# Reshaping an antibody against a rhodanese-like protein

Our target is a rhodanese-like domain-containing protein from Bacillota: MGQTISQTDFEALMTIKKINIIDVREEHEYHLGHIPNVLNIPLSRLSTSLDQFKQDETYYLVCQSGGRSQMACMMLAQLGINAINVQGGMMEWRGPIE

We start from this antibody Fv, with each chain numbered sequentially: VH: QVQLVESGPEMRKPGESLKISCKTSGYSLTSFAMAWVRQLPGKGLQWMGIILARISEIRYHPSVQGHVTMSTDSSLTTAYLQWSSLKASDTGIYYCARGFDSSSPEDALESWGQGTLVTVSS VL: DIQLTQSPDSLAVSLGERATINCKSSQSLLGISTGLDNLAWYQHKSGQPPKLLFFWAKFRYSGVSDRFSGSGSGTDFTLTIDNLQAEDVALYYCQHLSDETSNFGQGTKLEIK

A model of the two together, with the target as the first chain:
């Protein structure tokens, strides 16, 4: 099972510490509005961007509704990278947008 | 957690019309691509086409183009597959299946309906 | 149009042994920009809908047993089932995933020897 986190727990965690958040939506979606200060690594380029991940760190993945980030989390986990899917993605995000 | 519930089995004669359905639970059809896949007697799985509701696009396999129509309801919770004139060769099991959460036709089919048996005979 | 040919059409394997199913594509399924192969594997047991096993050729879907593995790239792909169990008796299909059509292989029937 890929690990997941609810929106409520995700927002709470962000207030407690700095966490690594990756937006895996395509660039045009990211530019229409995204979580501030979050790196965009589109799913279509994720397998060629693996050098941006460290195996001893945890990454929280966001997409539009949670499905693309689920695929990404399953792939990254099988490559030894700790990744957690943010349930509901940007559709459920209630925080700031930039 | 998304379930796809298909309409029940159907019996028809050649030349009759039919509309079968696939109802989503908990999510809009704009959240994922929806494919129709059939299995004819003695055959393997055959991809029939895909509904990309998020971008208002429907694509058909050439072998069923013009023979079937795919559509959705206005609330975007139900996908349909319909024939205006059934053939005996349409007898088979019809599955709806969805991608992860993309409107892309290139997604693997994560969740499947239970299948609708369609029997077309004289 | 991309065609998938599975081999063998059927096989019988003893419990606890390894089953190997091959899928060959008429064209490369490797996405040049993505580096990912657009191929999925499915298990189809009698009386049940198909079940996703692998996406992008080698990445296991959630809940699929570690006894299963997917491998290969480009035009040649393999599904391997180690320590075969009675519950693994099924039809197995590969599927290419594309912008136009997403056809299945003809299927491989796996039985207990």
């Amino acid at each position: 099972m890929g690990q997941t986190i609810s929106q409520t727990d995700f927002e709470a965690l962000m207030t407690i510490k700095k966490i690594n958040i990756i937006d895996v939506r395509e660039e045009h979606e990211y530019h229409l509005g995204h979580i501030p200060n979050v790196l965009n690594i589109p799913l279509s380029r994720l397998s060629t961007s693996l050098d941006q991940f460290k195996q001893d760190e945890t990454y929280y993945l966001v997409c539009q509704s949670g499905g693309r980030s689920q695929m990404a989390c399953m792939m990254l986990a099988q490559l030894g990278i700790n990744a957690i899917n943010v349930q509901g993605g940007m559709m459920e995000w209630r925080g700031p947008i930039e | 957690q998304v379930q796809l519930v298909e309409s029940g089995p159907e019996m028809r004669k050649p030349g009759e019309s039919l509309k079968i359905s696939c109802k989503t639970s908990g999510y809009s059809l704009t959240s994922f691509a929806m494919a129709w896949v059939r299995q004819l007697p003695g055959k393997g799985l055959q991809w029939m086409g895909i509904i990309l509701a998020r971008i208002s696009e429907i694509r058909y396999h050439p072998s069923v183009q013009g023979h079937v129509t795919m559509s959705t309801d206005s609330s975007l919770t139900t996908a349909y597959l319909q024939w205006s004139s059934l053939k005996a060769s349409d007898t088979g099991i019809y599955y709806c299946a969805r991608g992860f959460d993309s409107s892309s036709p290139e997604d693997a089919l994560e969740s499947w309906g239970q299948g609708t048996l369609v029997t077309v005979s004289s | 149009d991309i065609q998938l040919t599975q081999s063998p059409d059927s096989l019988a394997v003893s419990l606890g042994e390894r089953a190997t199913i091959n899928c060959k594509s008429s064209q490369s399924l490797l996405g040049i920009s993505t580096g990912l192969d657009n191929l999925a594997w499915y298990q189809h047991k009698s009386g049940q809908p198909p079940k996703l096993l692998f996406f992008w050729a080698k990445f296991r879907y959630s809940g699929v047993s570690d006894r299963f593995s997917g491998s290969g790239s480009g035009t040649d792909f393999t599904l391997t089932i180690d320590n075969l169990q009675a519950e693994d008796v099924a039809l197995y299909y590969c599927q290419h995933l594309s912008d136009e059509t997403s056809n299945f292989g003809q299927g491989t029937k796996l039985e207990i020897k």

Every structure and binding change here is a computed prediction rather than a measurement.

## Trial 1

We begin with heavy-chain R54->H and light-chain L36->T, and the interface is predicted to bind worse. R54 sits near the target's R68, positive against positive. Histidine eases that but finds no lasting contact, while threonine only grazes target S47, where leucine rested. The lost packing may outweigh any relief, and the starting design remains our parent sequence.

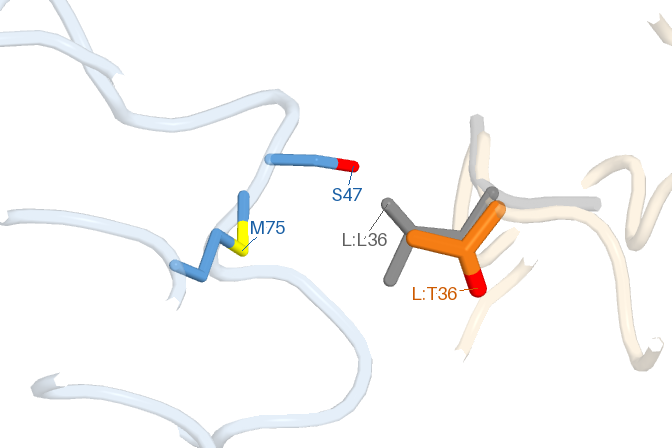
Light-chain L36->T, with the old side chain gray, the new one orange, and target S47 and M75 blue. Here and below, any dashes link polar atoms that lie close in one sampled model; the description keeps to bonds found in a majority of the models.

## Trial 2

For heavy-chain R54->Y and S103->I, the computed change in binding is an increase. Tyrosine removes the like charge and settles against target M91. Isoleucine brushes target E29 and R68, where serine had no steady partner, and heavy-chain S31 gains a backbone hydrogen bond to target S65. Trading repulsion for packing is a plausible explanation, though we cannot separate the substitutions. Both enter the parent sequence.

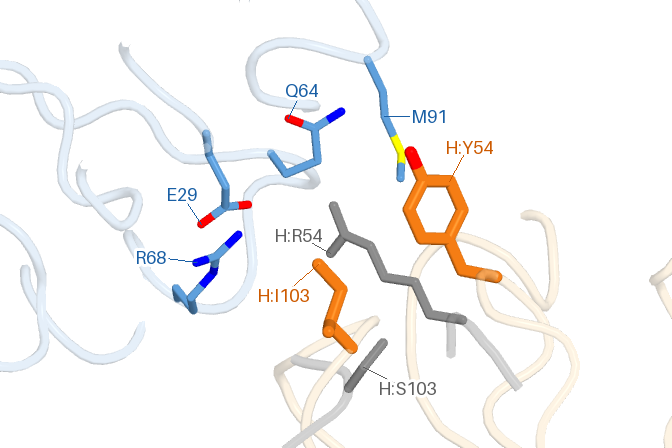
Heavy-chain R54->Y and S103->I, with target E29, Q64, R68 and M91.

## Trial 3

With light-chain L36->V and W56->F, predicted affinity decreases. Both side chains shrink. Valine scarcely reaches target S47, and phenylalanine keeps target M71 and M75 but loses L43, which the broader tryptophan covered. Light-chain F55 picks up target M75, apparently too little compensation. The parent sequence stays.

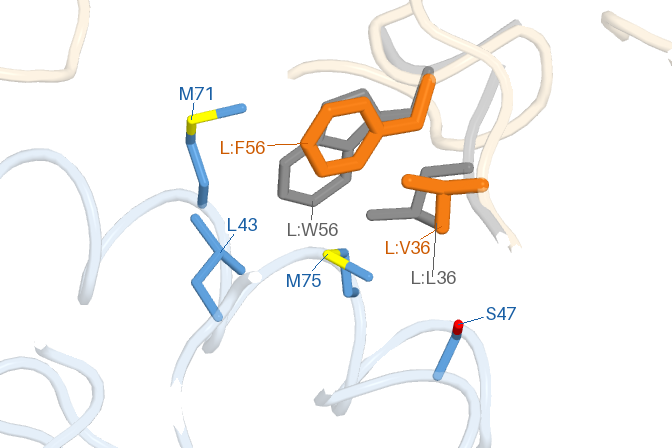
Light-chain W56->F and L36->V, with target L43, S47, M71 and M75.

## Trial 4

Now combine heavy-chain S102->L with light-chain L36->V and R60->S, and the modelled hold loosens sharply. In the parent sequence, S102 grazes target S65, L36 leans on target S47, and R60 makes a backbone hydrogen bond to target Q78. The variant cannot be placed reliably, so contacts cannot tell us which change matters. We keep none.

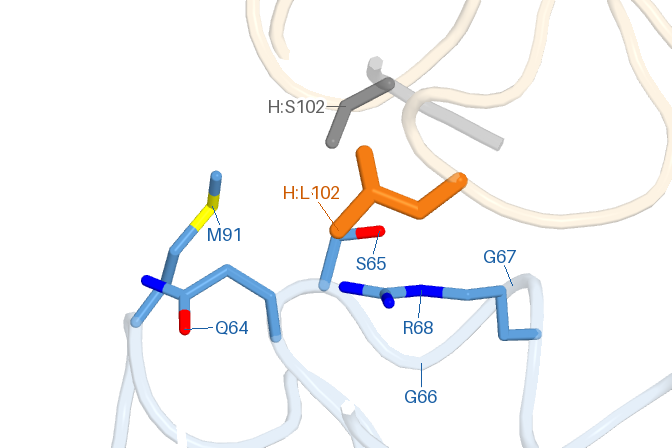
Heavy-chain S102->L, laid onto the parent's pose, with target Q64 through R68 and M91.

## Trial 5

For heavy-chain Y54->S and light-chain W56->Y, the interface is predicted to bind far worse. Serine gives up target M91, and heavy-chain S31 loses its hydrogen bond. Tyrosine at light-chain 56 misses target L43, just as phenylalanine did. Although light-chain L36 and F55 gain target M75, the larger side chains at both substituted positions seem to cover this surface better, and we retain them.

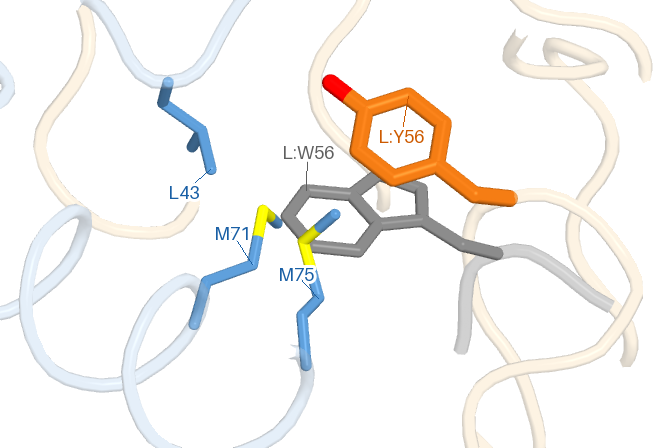
Light-chain W56->Y beside target L43, M71 and M75.

## Trial 6

Heavy-chain Y54->Q and F100->M give a large decrease in computed binding. Glutamine loses target M91. The F100 ring lay across target G67, Q70, M71 and M74, and methionine keeps only M71, adding a backbone hydrogen bond with target R68. Heavy-chain E110 also loses its hydrogen bond to target Q70. A flexible chain may be a poor stand-in for a flat ring. The parent sequence stands.

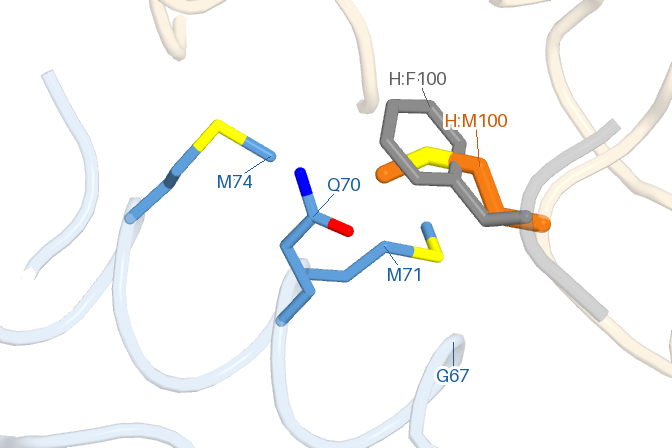
Heavy-chain F100->M against target G67, Q70, M71 and M74.

## Trial 7

With heavy-chain S102->T and light-chain F55->G, predicted affinity falls steeply. Threonine adds a methyl group near target S65, while glycine deletes a framework ring that covered target M71 and M74. That deletion is the natural suspect, but without a trustworthy pose it remains a guess. Neither substitution is kept.

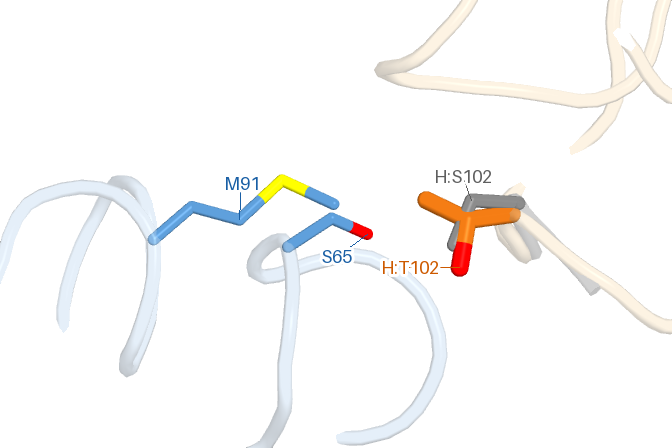
Heavy-chain S102->T, laid onto the parent's pose, with target S65 and M91.

## Trial 8

With heavy-chain S102->I and A108->P, the modelled hold tightens. Where serine only skimmed target S65, isoleucine rests against both Q64 and S65. Proline reaches target M71, where alanine had no stable contact, and it may also stiffen the CDR-H3 loop. Either or both could supply the gain, and both join the parent sequence.

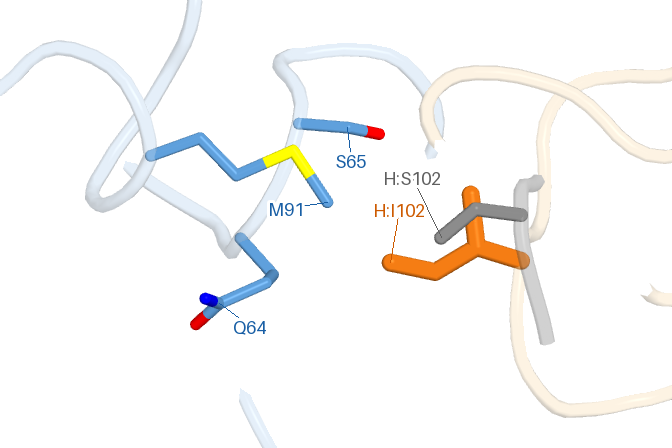
Heavy-chain S102->I beside target Q64, S65 and M91.

## Trial 9

For heavy-chain F100->Y and light-chain R60->P, the interface is predicted to bind far worse. Tyrosine adds a hydroxyl to the ring lying on the target's helix. Proline constrains the backbone and removes its amide hydrogen, which could disturb the bond R60 made to target Q78. No dependable pose emerges to check either idea, and we leave both behind.

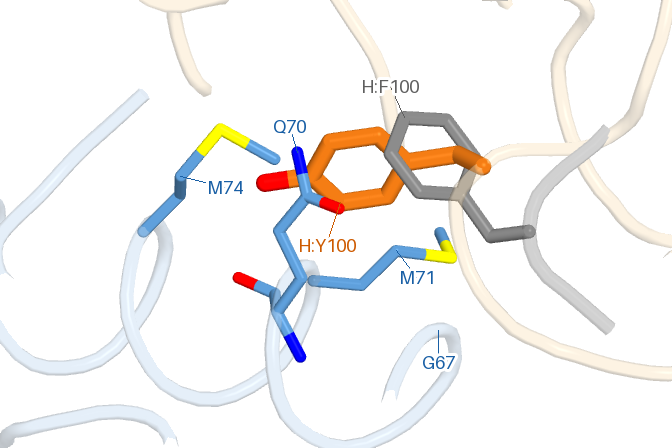
Heavy-chain F100->Y, laid onto the parent's pose, with target G67, Q70, M71 and M74.

## Trial 10

Light-chain L36->Q and F55->I bring a large drop in computed binding. The leucine against target S47 turns polar, and the ring on target M71 and M74 becomes a smaller, branched side chain. Lost nonpolar packing would make sense, but the variant's placement is too uncertain to show it. The parent sequence is unchanged.

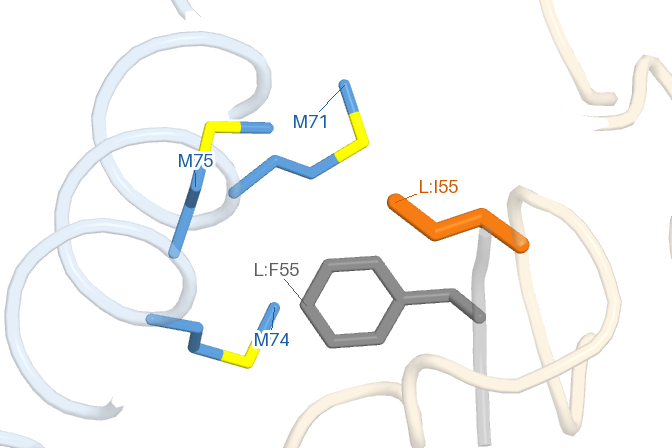
Light-chain F55->I with target M71, M74 and M75.

## Trial 11

With heavy-chain F100->A and I103->V, predicted affinity decreases greatly. Alanine still meets target G67 and M71 but loses Q70 and M74, and heavy-chain E110 again loses its hydrogen bond. Valine drops isoleucine's faint contacts with target E29 and R68. The trimmed loop probably covers too little of the target, so the parent sequence stays.

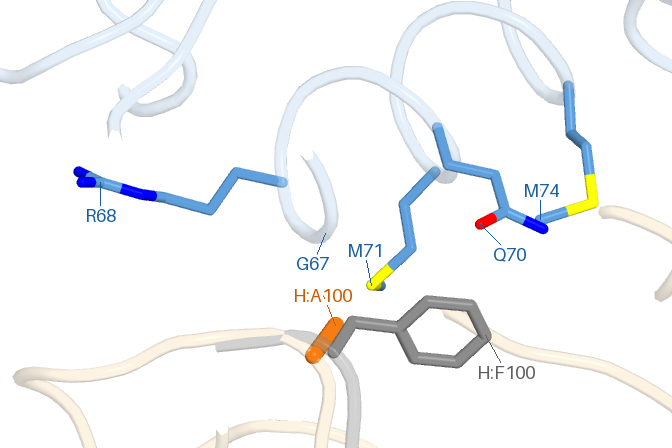
Heavy-chain F100->A with target G67, R68, Q70, M71 and M74.

## Trial 12

With heavy-chain Y54->L and E110->D, the modelled hold becomes far looser. In the current parent sequence, Y54 lies against target Q64 and M91 and hydrogen-bonds to Q64. Leucine keeps none of this. Aspartate preserves glutamate's charge but loses the bond to target Q70, presumably because it is one carbon shorter. We discard the pair.

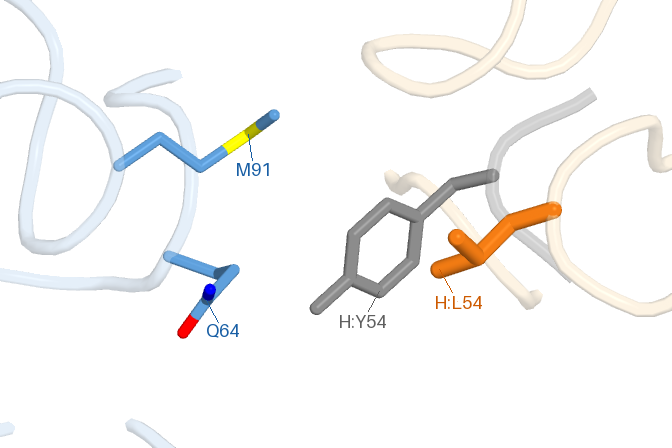
Heavy-chain Y54->L near target Q64 and M91.

## Trial 13

For heavy-chain F100->Y and I102->M, the interface is predicted to bind worse. Tyrosine keeps phenylalanine's packing partners, and methionine adds target M91 to Q64 and S65. But consider the neighbours: heavy-chain Y54 loses target M91, and heavy-chain E110 loses its bond to target Q70. Methionine may simply displace an existing contact. We stay with the parent sequence.

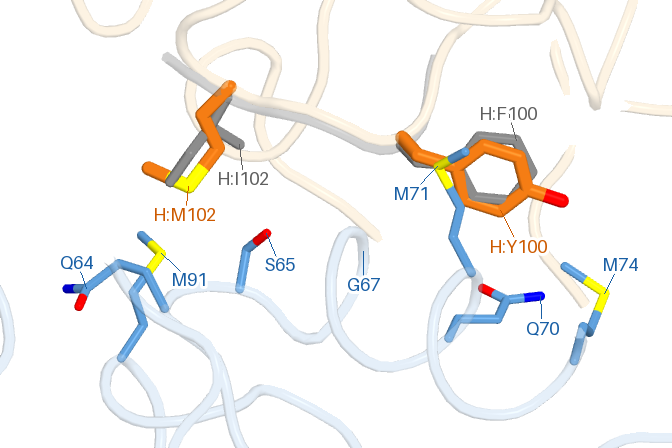
Heavy-chain F100->Y and I102->M, with target Q64, S65, G67, Q70, M71, M74 and M91.

## Trial 14

Heavy-chain S31->K and D107->T, with light-chain T34->S, increase computed binding. Lysine trades a backbone hydrogen bond to target S65 for a salt bridge with the acidic target E92. Heavy-chain 107 gives up a glancing contact with target M71. Light-chain 34 stays against target S44 and shifts its backbone hydrogen bond there from S47, while light-chain L36 gains target M75. The salt bridge is an appealing explanation, but nothing isolates it. All three go forward.

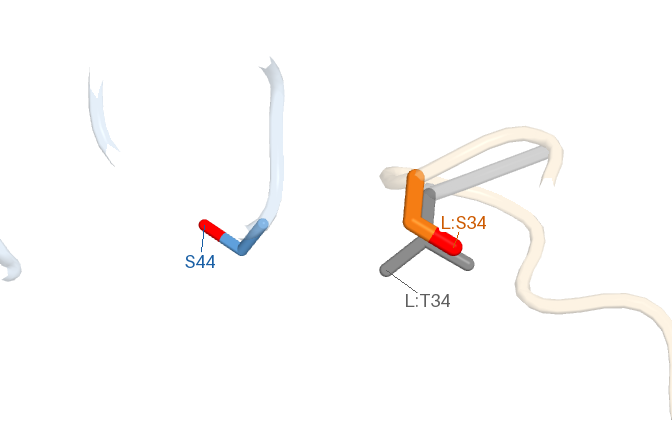
Light-chain T34->S beside target S44.

## Trial 15

With heavy-chain I103->H and light-chain F55->L, predicted affinity drops sharply. I103 by now rests on target R68, whereas histidine hydrogen-bonds to it and leans on target Q64. Leucine retains target M71 and M74, and light-chain S62 gains contact with target M1. These contacts do not explain the loss. We keep the parent sequence.

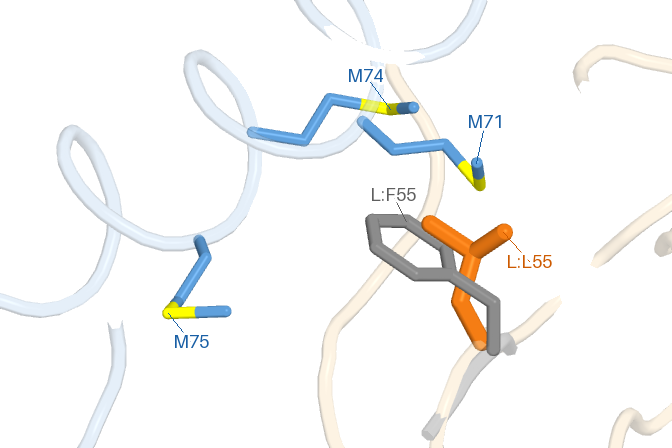
Light-chain F55->L with target M71, M74 and M75.

## What this target wants

Our best design comes from trial 14 and is predicted to bind far better than the start, with a confidently modelled interface. It carries heavy-chain S31->K, R54->Y, S102->I, S103->I, D107->T and A108->P, plus light-chain T34->S.

Here is its sequence: VH: QVQLVESGPEMRKPGESLKISCKTSGYSLTKFAMAWVRQLPGKGLQWMGIILAYISEIRYHPSVQGHVTMSTDSSLTTAYLQWSSLKASDTGIYYCARGFDIISPETPLESWGQGTLVTVSS VL: DIQLTQSPDSLAVSLGERATINCKSSQSLLGISSGLDNLAWYQHKSGQPPKLLFFWAKFRYSGVSDRFSGSGSGTDFTLTIDNLQAEDVALYYCQHLSDETSNFGQGTKLEIK

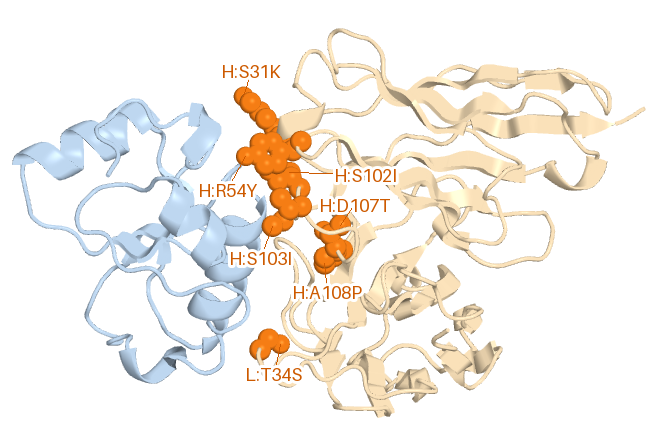
The final complex, with the target pale blue, the binder pale orange, and side chains changed from the start as orange spheres.

The predictions favor aromatic cover over the target's methionine-rich helix at M71, M74 and M75. Heavy-chain F100 and light-chain F55, W56, F59 and Y61 provide it, joined by the nonpolar heavy-chain P108 and light-chain L36.

Around that core, they favor heavy-chain tyrosine at 54 for target Q64 and M91, and isoleucines at 102 and 103 for target Q64, S65 and R68. The favored polar partners match in charge or reach: heavy-chain D101 with target R68, heavy-chain K31 with target E92, and heavy-chain E110 with target Q70. A small serine at light-chain 34 sits against target S44.

Since substitutions always come in groups here, the cautions are inferences. The predictions lean against positive charge near target R68, shrinking the core aromatics or light-chain L36, and shortening heavy-chain E110. They also suggest that whenever you add a contact, you check what its neighbours lose.